A glycine set within a helix left a patch of exposed backbone at the binding site of the target, a bacterial ferredoxin. A nanobody of 115 residues was edited against this site.

Target sequence: MSVHGMFFSGTGTTERVVRAAAGRIAERLGCGAEVFDFTPPGARQEPKCFQKDDLVVLGVPVIAGRVPNLLLKYLGTVQGSGALGVPVVLFGNRSYDDALIELRDIMESGGFRTIAGGAFVGEHSFSTTLGRGRPDADDLVQVQEFADRIAEKVQAGALASPIAVRGESPVRGYYTPRDRNGNGIDIRKVKPKTSDACVKCGWCAGVCPLGSIDGSEPSVVSGICMKCCKCIKGCPRGAKYFDDAGYLYHKEELEAMYGGRRAENEIFV

Starting nanobody sequence: QLQLVESGGGLVQAGGSMRLSCAASRNSDFLTMGWHRQAPGKQRELVAKIIDDLTLYADSVKGRFTISRDNTKNTVYLQMNSLKVEDTAVYYCAAWSSDEGKLYWGQGTQVTVSS

The two are predicted to dock like this:
Amino acid sequence: MSVHGMFFSGTGTTERVVRAAAGRIAERLGCGAEVFDFTPPGARQEPKCFQKDDLVVLGVPVIAGRVPNLLLKYLGTVQGSGALGVPVVLFGNRSYDDALIELRDIMESGGFRTIAGGAFVGEHSFSTTLGRGRPDADDLVQVQEFADRIAEKVQAGALASPIAVRGESPVRGYYTPRDRNGNGIDIRKVKPKTSDACVKCGWCAGVCPLGSIDGSEPSVVSGICMKCCKCIKGCPRGAKYFDDAGYLYHKEELEAMYGGRRAENEIFV
Amino acid sequence: QLQLVESGGGLVQAGGSMRLSCAASRNSDFLTMGWHRQAPGKQRELVAKIIDDLTLYADSVKGRFTISRDNTKNTVYLQMNSLKVEDTAVYYCAAWSSDEGKLYWGQGTQVTVSS
């Protein structure tokens, strides 16, 4: 038995939860833990294959209430080979909508047997206030409880699949932001800008999960941007930003509507 | 409701061949289509999956089974050669629709391999 933490993580919140869950499950089962970070484009060039005796915690962020659309083809190539599956989604204090049930079904389609699932709150990609500091110490206690219950279920040997989780199938429509006039906002083509604070270090190009930032001229963003905000939140000079009016309005709306609450994690074992 | 309907199962002697078909009740743009099987007292396992032109197989069937898809009919096939008694199972068609975010299952078709 090997336990694997497999994740796509823009700003690190997904990685933190997946590593904590996988590591604790492995500790409880007395076996090794491995990680597979598929955030870099190079990691998605070949199908990832698992063995029947593996347990895989697969984590992705929630985007527009769904599994990120740009990951669906790659995730479809993953071979579970009868391994145990644990879908995990990270959401930014609004909702995970149907993303967890969607990820569960992706894993089942891939030959995993899903035995648990979880939705955890992390700091929202767009904001430094929405879900700020999440996952926090209390969240990580809940991740440990989740992992302990999974380990107990594995040791008991009664592993029905697929795991029942919250959500609708077929999934509901995408979450659609609105402007001040009630019209739909389309941020799909919005890309980050680069200020004069940039020293052209190339860090953002190296960490872009879609490979969209030029290494020599970081102000050039020629590829698709998924708005993960890794380059914005991580720039050592603070040189990356969004200035699109629709994007900023949506960010402000989320902060206004959801900033005054503490969303709860949900686990299914 | 979209339905997946399997056909082509039945009884076959070891060493023989059989072809399974699975048709969707309406035209849908499935990202993946595949076959799973469940033998008596065993867990359901993936047998073969097709994603665009990429085909993936369980080790136990590699070289003996071939998956293919007819996009004009929303139909997936499983050609099973050199059948073994261990291949005896109920075979389920599965299809994943990315637009709907939903995995569809057929009702299953029995394949029985006699020695």

Every structure and every effect on binding described here was computed, so each is at best a plausible estimate and none is a measurement. Residues are numbered sequentially along each chain, without an antibody numbering scheme.

In the starting model, the binder's CDR1 and CDR2 loops met the target between L72 and Q79, a stretch that includes the glycine, G76. CDR3 lay against the target helix carrying D105 and I106 and reached the loops around R66 and P170. This design was the current lead when the trials began.

## Trial 1: position 54

The first edit was L to N at position 54 in CDR2, where the leucine rested against target T77. It was predicted to be severely damaging and was dropped. The variant could not be placed reliably on the target. Asparagine is close to leucine in size but polar, so it may have been a poor partner for the threonine's methyl group.

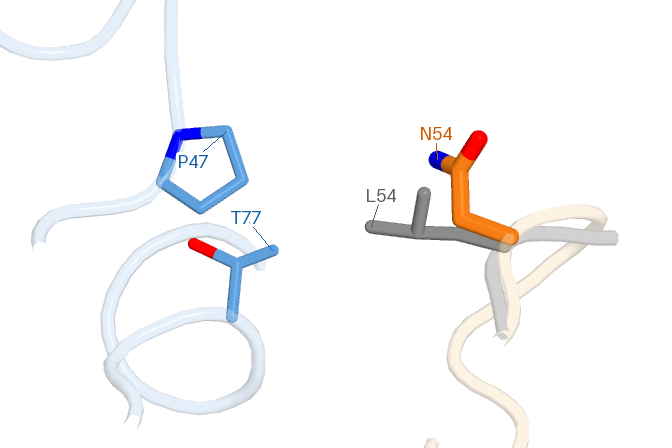
L to N at binder position 54, with the old side chain in gray, the new one in orange and target P47 and T77 in blue. These views use one predicted model apiece and draw its polar contacts as dashes; the discussion ignores those that don't recur across predictions.

## Trial 2: position 51

Binder I51, also in CDR2, lay over target G76 and T77. For I to Q at position 51, the predicted effect was strongly negative, and the current lead stood. No dependable binding geometry emerged. A helical glycine lets a nonpolar group approach the backbone closely, and a long, flexible amide probably suited that surface poorly.

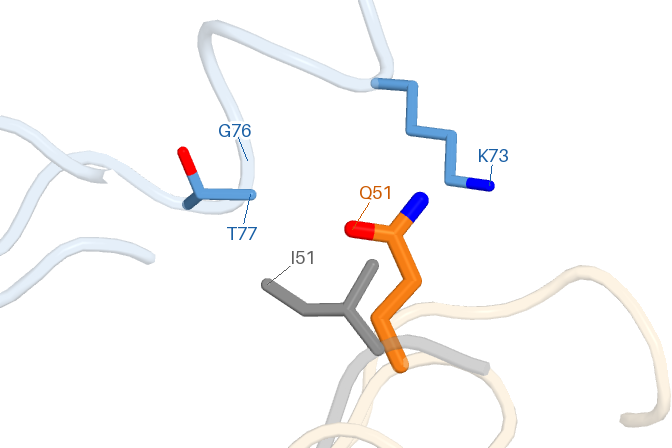
I to Q at position 51, with the variant laid onto the earlier design's pose beside target K73, G76 and T77.

## Trial 3: position 31

In CDR1, L to E at position 31 replaced a side chain that touched target L72. The edit was predicted to be damaging and was not kept. The glutamate made no consistent contact with the target. Elsewhere, binder K49 lost its hydrogen bond to the backbone of target V78 and bonded to the backbone and side chain of target S109. The likely cost was the loss of nonpolar contact between the leucines.

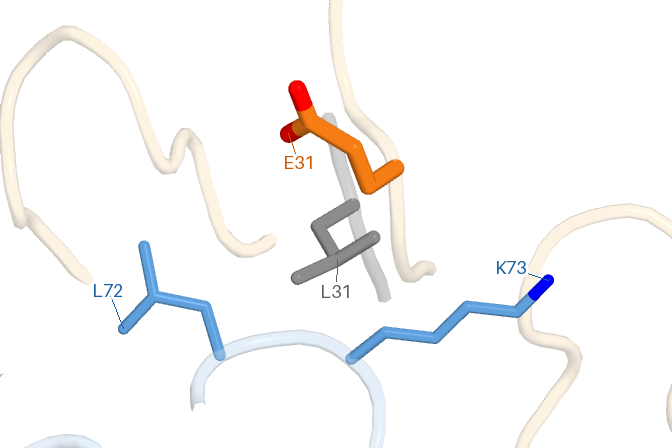
L to E at position 31, shown with target L72 and K73.

## Trial 4: position 52

Binder D52 formed a salt bridge with target K73, and D to E at position 52 lengthened this CDR2 side chain by one carbon. The edit was predicted to be tolerated, with no clear gain, so aspartate stayed. Glutamate preserved the salt bridge and also lay against the lysine, suggesting that either acid could reach this flexible partner.

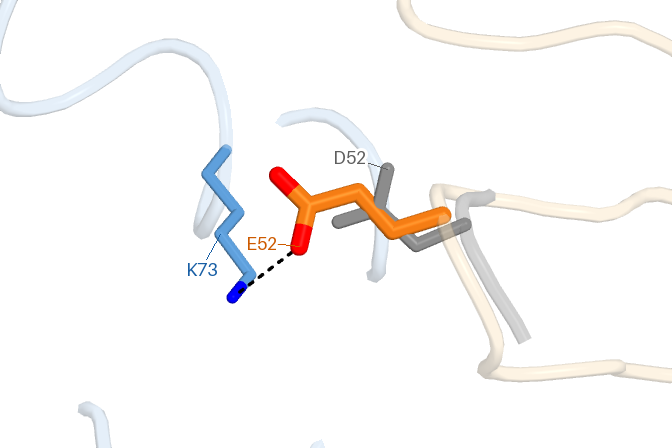
D to E at position 52, shown with target K73.

## Trial 5: position 51

The next edit, I to S at position 51, replaced the isoleucine covering target G76 and T77. Its predicted effect was negative by a wide margin, and it was set aside. The modelled complex was too uncertain for contacts to be assigned. Small and polar, serine presumably could not supply the hydrophobic cover that isoleucine gave the helix.

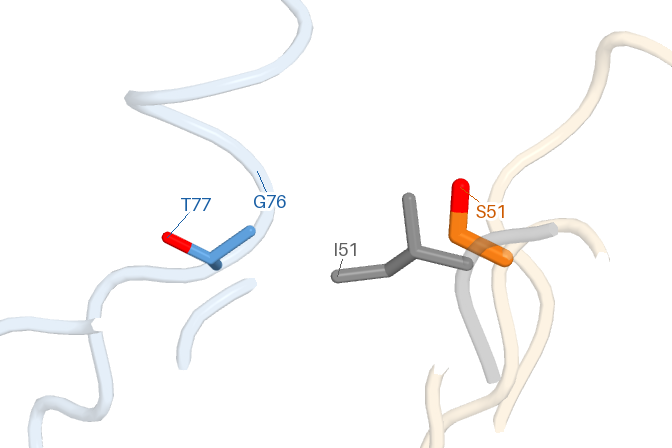
I to S at position 51, with the variant superimposed on the earlier design's pose next to target G76 and T77.

## Trial 6: position 51

The same contact with target G76 and T77 was altered by I to N at position 51. This was predicted to be highly damaging, leaving the current lead unchanged. The variant had no reliable placement. Polar side chains of different lengths had now fared alike here, which pointed to polarity more than size as the cause.

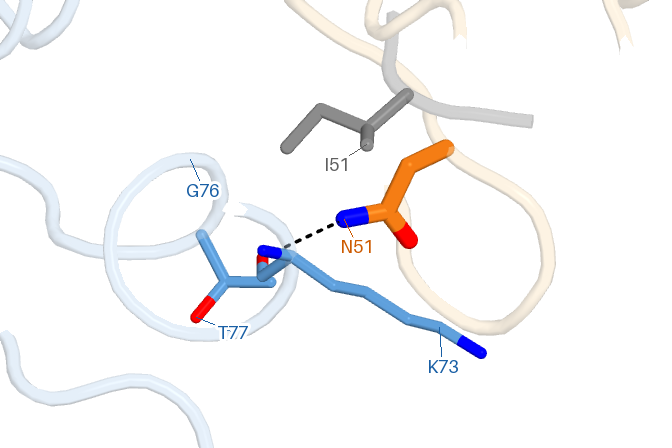
I to N at position 51, shown with target K73, G76 and T77.

## Trial 7: position 101

Binder G101 in CDR3 only grazed target R66, E102, D105, S169 and V171. G to L at position 101 had a large negative predicted effect, and glycine was retained. No trustworthy arrangement of the complex was available to explain this. Leucine may have crowded a narrow space, or the loop may have needed a backbone shape that glycine adopts more easily.

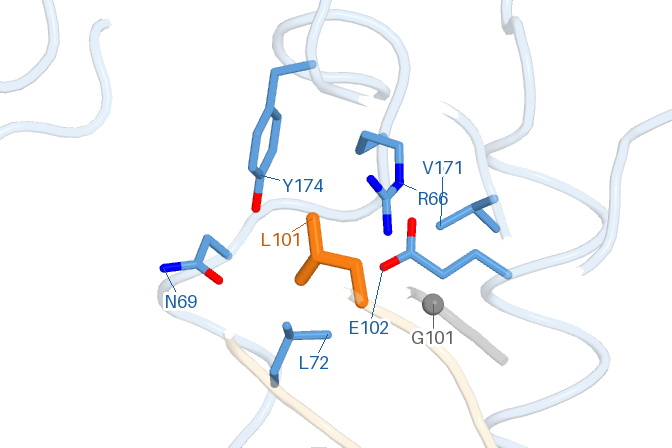
G to L at position 101, shown among target R66, N69, L72, E102, V171 and Y174.

## Trial 8: position 51

With I to V at position 51, the side chain facing target G76 and T77 became one carbon smaller. The edit was predicted to be advantageous, and the variant became the current lead.

Valine kept those contacts, and others appeared nearby. Binder D52 settled against target K73, binder L56 reached target P47, and the backbone of binder Y57 formed a hydrogen bond with target Q79. Unlike glutamine, serine and asparagine, valine preserves isoleucine's nonpolar, beta-branched character. Its smaller bulk may have let CDR2 sit closer to the helix.

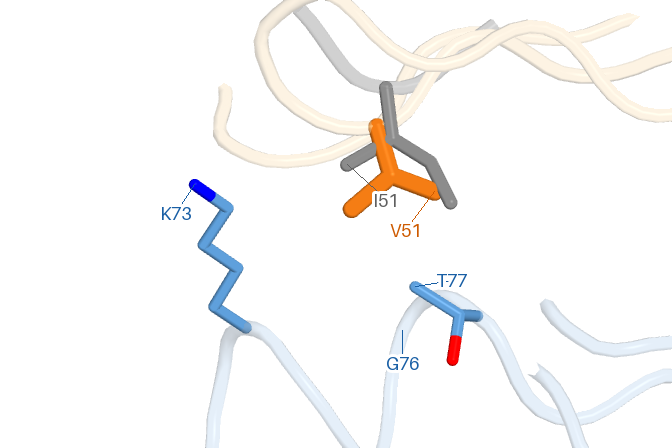
I to V at position 51, shown with target K73, G76 and T77.

## Trial 9: position 31

On the current lead, now carrying V51, L to W at position 31 replaced the leucine beside target L72. The predicted effect was strongly negative, and the edit was discarded. Tryptophan touched target L72 and K73, and binder V51 also reached K73, so the contacts did not explain the decline. The bulky ring may have been accommodated only with strain.

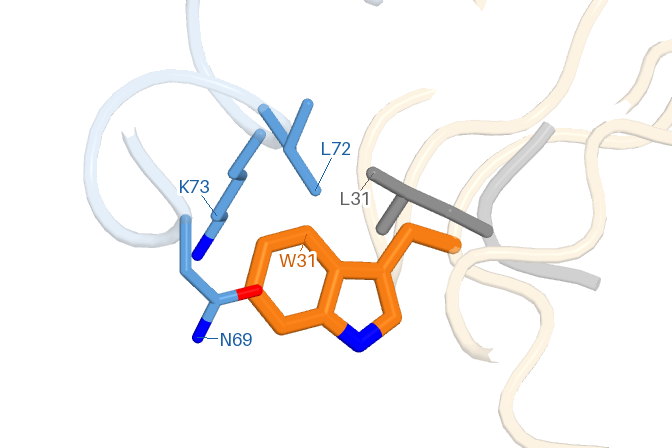
L to W at position 31, shown with target N69, L72 and K73.

## Trial 10: position 100

Binder E100 in CDR3 leaned on target P170, and its backbone was hydrogen-bonded to that of target V171. E to L at position 100 was predicted to be tolerated but did not displace the current lead. Leucine made the same interactions. The charge probably mattered little, since the hydrogen bond involved only main-chain atoms and either side chain could offer carbon atoms to the proline ring.

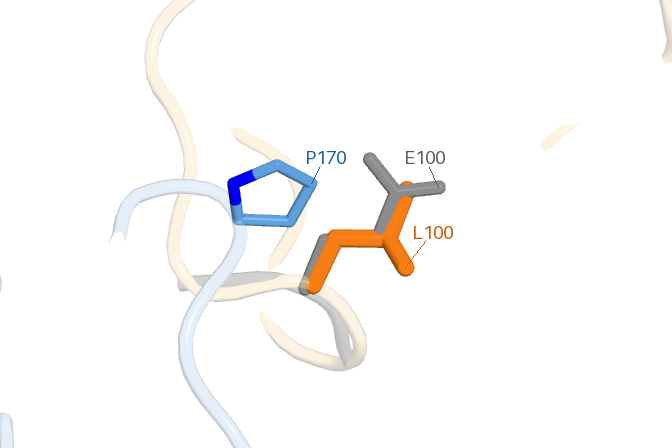
E to L at position 100, shown with target P170.

## Trial 11: position 54

L to F at position 54 put an aromatic ring in place of the leucine adjoining target T77. It was predicted to be very damaging, and leucine remained. Phenylalanine contacted target K73 as well as T77, and binder V51 also met K73, while binder L103 lost touch with target E108. The larger side chain may have shifted the nanobody at CDR3's expense. Together with the asparagine result, this suggested that both shape and nonpolar character mattered here.

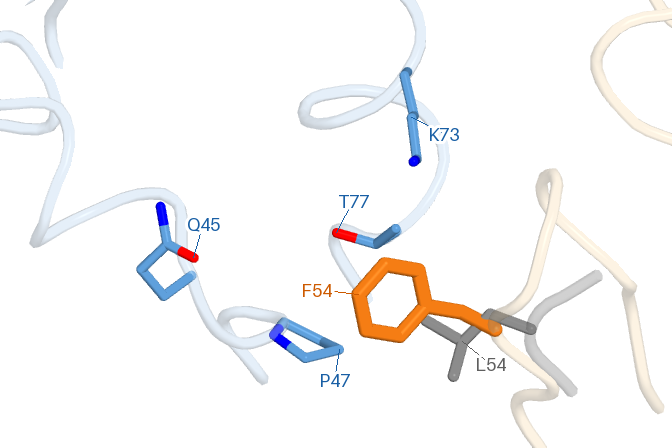
L to F at position 54, shown with target Q45, P47, K73 and T77.

## Trial 12: position 57

Binder Y57 in CDR2 engaged target Q79 through a backbone hydrogen bond. The predicted effect of Y to N at position 57 was roughly neutral, and tyrosine was kept. Asparagine lacked that bond and only brushed Q79, which implied that neither the bond nor the ring had contributed much.

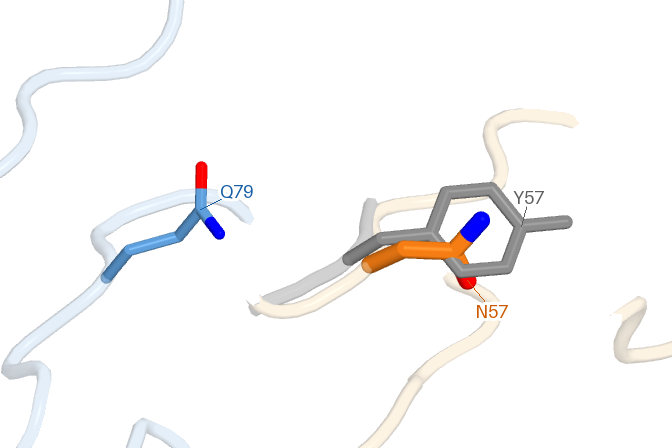
Y to N at position 57, shown with target Q79.

## Trial 13: position 32

T to S at position 32 removed a methyl group from a CDR1 residue in marginal contact with target G76. The edit was predicted to be tolerated, without enough benefit to be carried forward. Serine had no persistent target contact, and binder K49 switched a hydrogen bond from the backbone of target V78 to that of S109. The methyl group was probably too peripheral to matter.

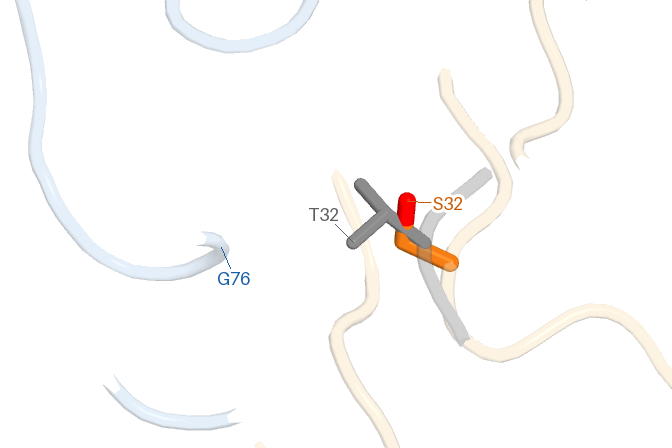
T to S at position 32, shown with target G76.

## Trial 14: position 96

Binder W96 in CDR3 spanned target L72, E102, D105 and I106. For W to Y at position 96, the predicted effect was strongly positive, and the variant, carrying V51 and Y96, became the current lead.

Tyrosine's contacts narrowed to target D105 and I106. The backbone of binder L103 gained a hydrogen bond to target D105, while the bond between binder Y57 and target Q79 disappeared. The smaller ring may have let CDR3 seat more snugly on the helix while still covering the nonpolar I106.

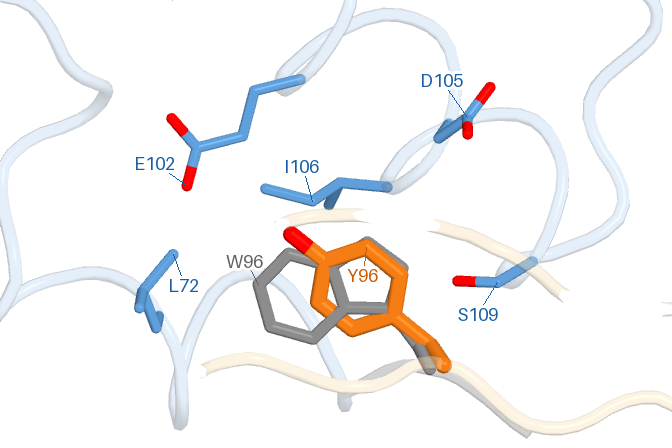
W to Y at position 96, shown with target L72, E102, D105, I106 and S109.

## Trial 15: position 96

Y to A at position 96 reduced the side chain lying on target D105 and I106 to a methyl group. This was predicted to be severely damaging, so tyrosine stayed. The variant found no well-defined position on the target. Although a ring smaller than tryptophan's had been favored, removing the ring altogether probably left a gap over target I106.

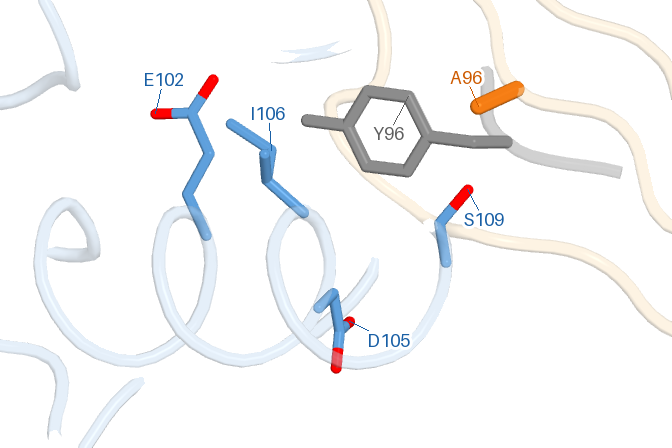
Y to A at position 96, shown with target E102, D105, I106 and S109.

## The resulting design

The best design overall combined I to V at position 51 with W to Y at position 96. Relative to the start, the predicted effect was large and positive, and the interface was modelled with confidence.

Final nanobody sequence: QLQLVESGGGLVQAGGSMRLSCAASRNSDFLTMGWHRQAPGKQRELVAKIVDDLTLYADSVKGRFTISRDNTKNTVYLQMNSLKVEDTAVYYCAAYSSDEGKLYWGQGTQVTVSS

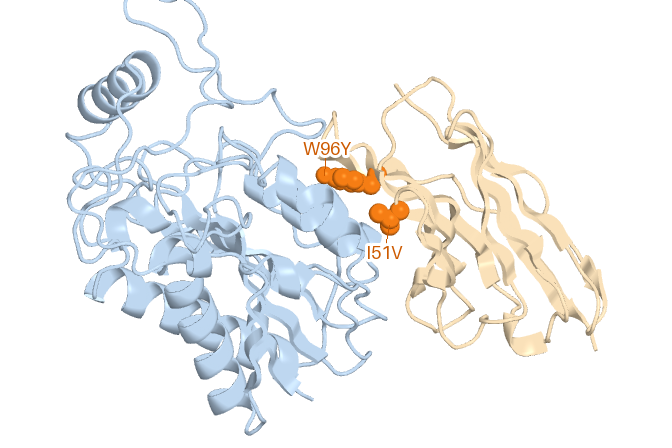
The whole final complex, with the target in pale blue, the binder in pale orange and the side chains that differ from the start, V51 and Y96, as orange spheres.

## What the target favored

The predictions favored closely fitting, largely nonpolar side chains against the target's helices. Binder position 51 did best with a compact, branched valine over target G76 and T77, and position 96 with a medium-sized aromatic ring on target D105 and I106. Leucine was preferred at position 31, beside target L72 and K73, and at position 54, against target T77. Either acid served at position 52, opposite target K73.

Hydrogen bonds surrounded this core in the final model. Binder K49 reached the backbone of target G76 and V78, while the CDR3 backbone bonded to target R66 through S98 and D99, to target V171 through E100, and to target D105 through L103. The individual value of these bonds was not isolated. Binder positions 32, 57 and 100 each tolerated the one substitution tried.

The predictions argued against polar side chains at binder position 51, asparagine or phenylalanine at 54, glutamate or tryptophan at 31, leucine in place of G101, and loss of the ring at 96. Added bulk at the nonpolar contacts was disfavored even when it touched more of the target, whereas modest trimming that preserved the side chain's character was favored at positions 51 and 96.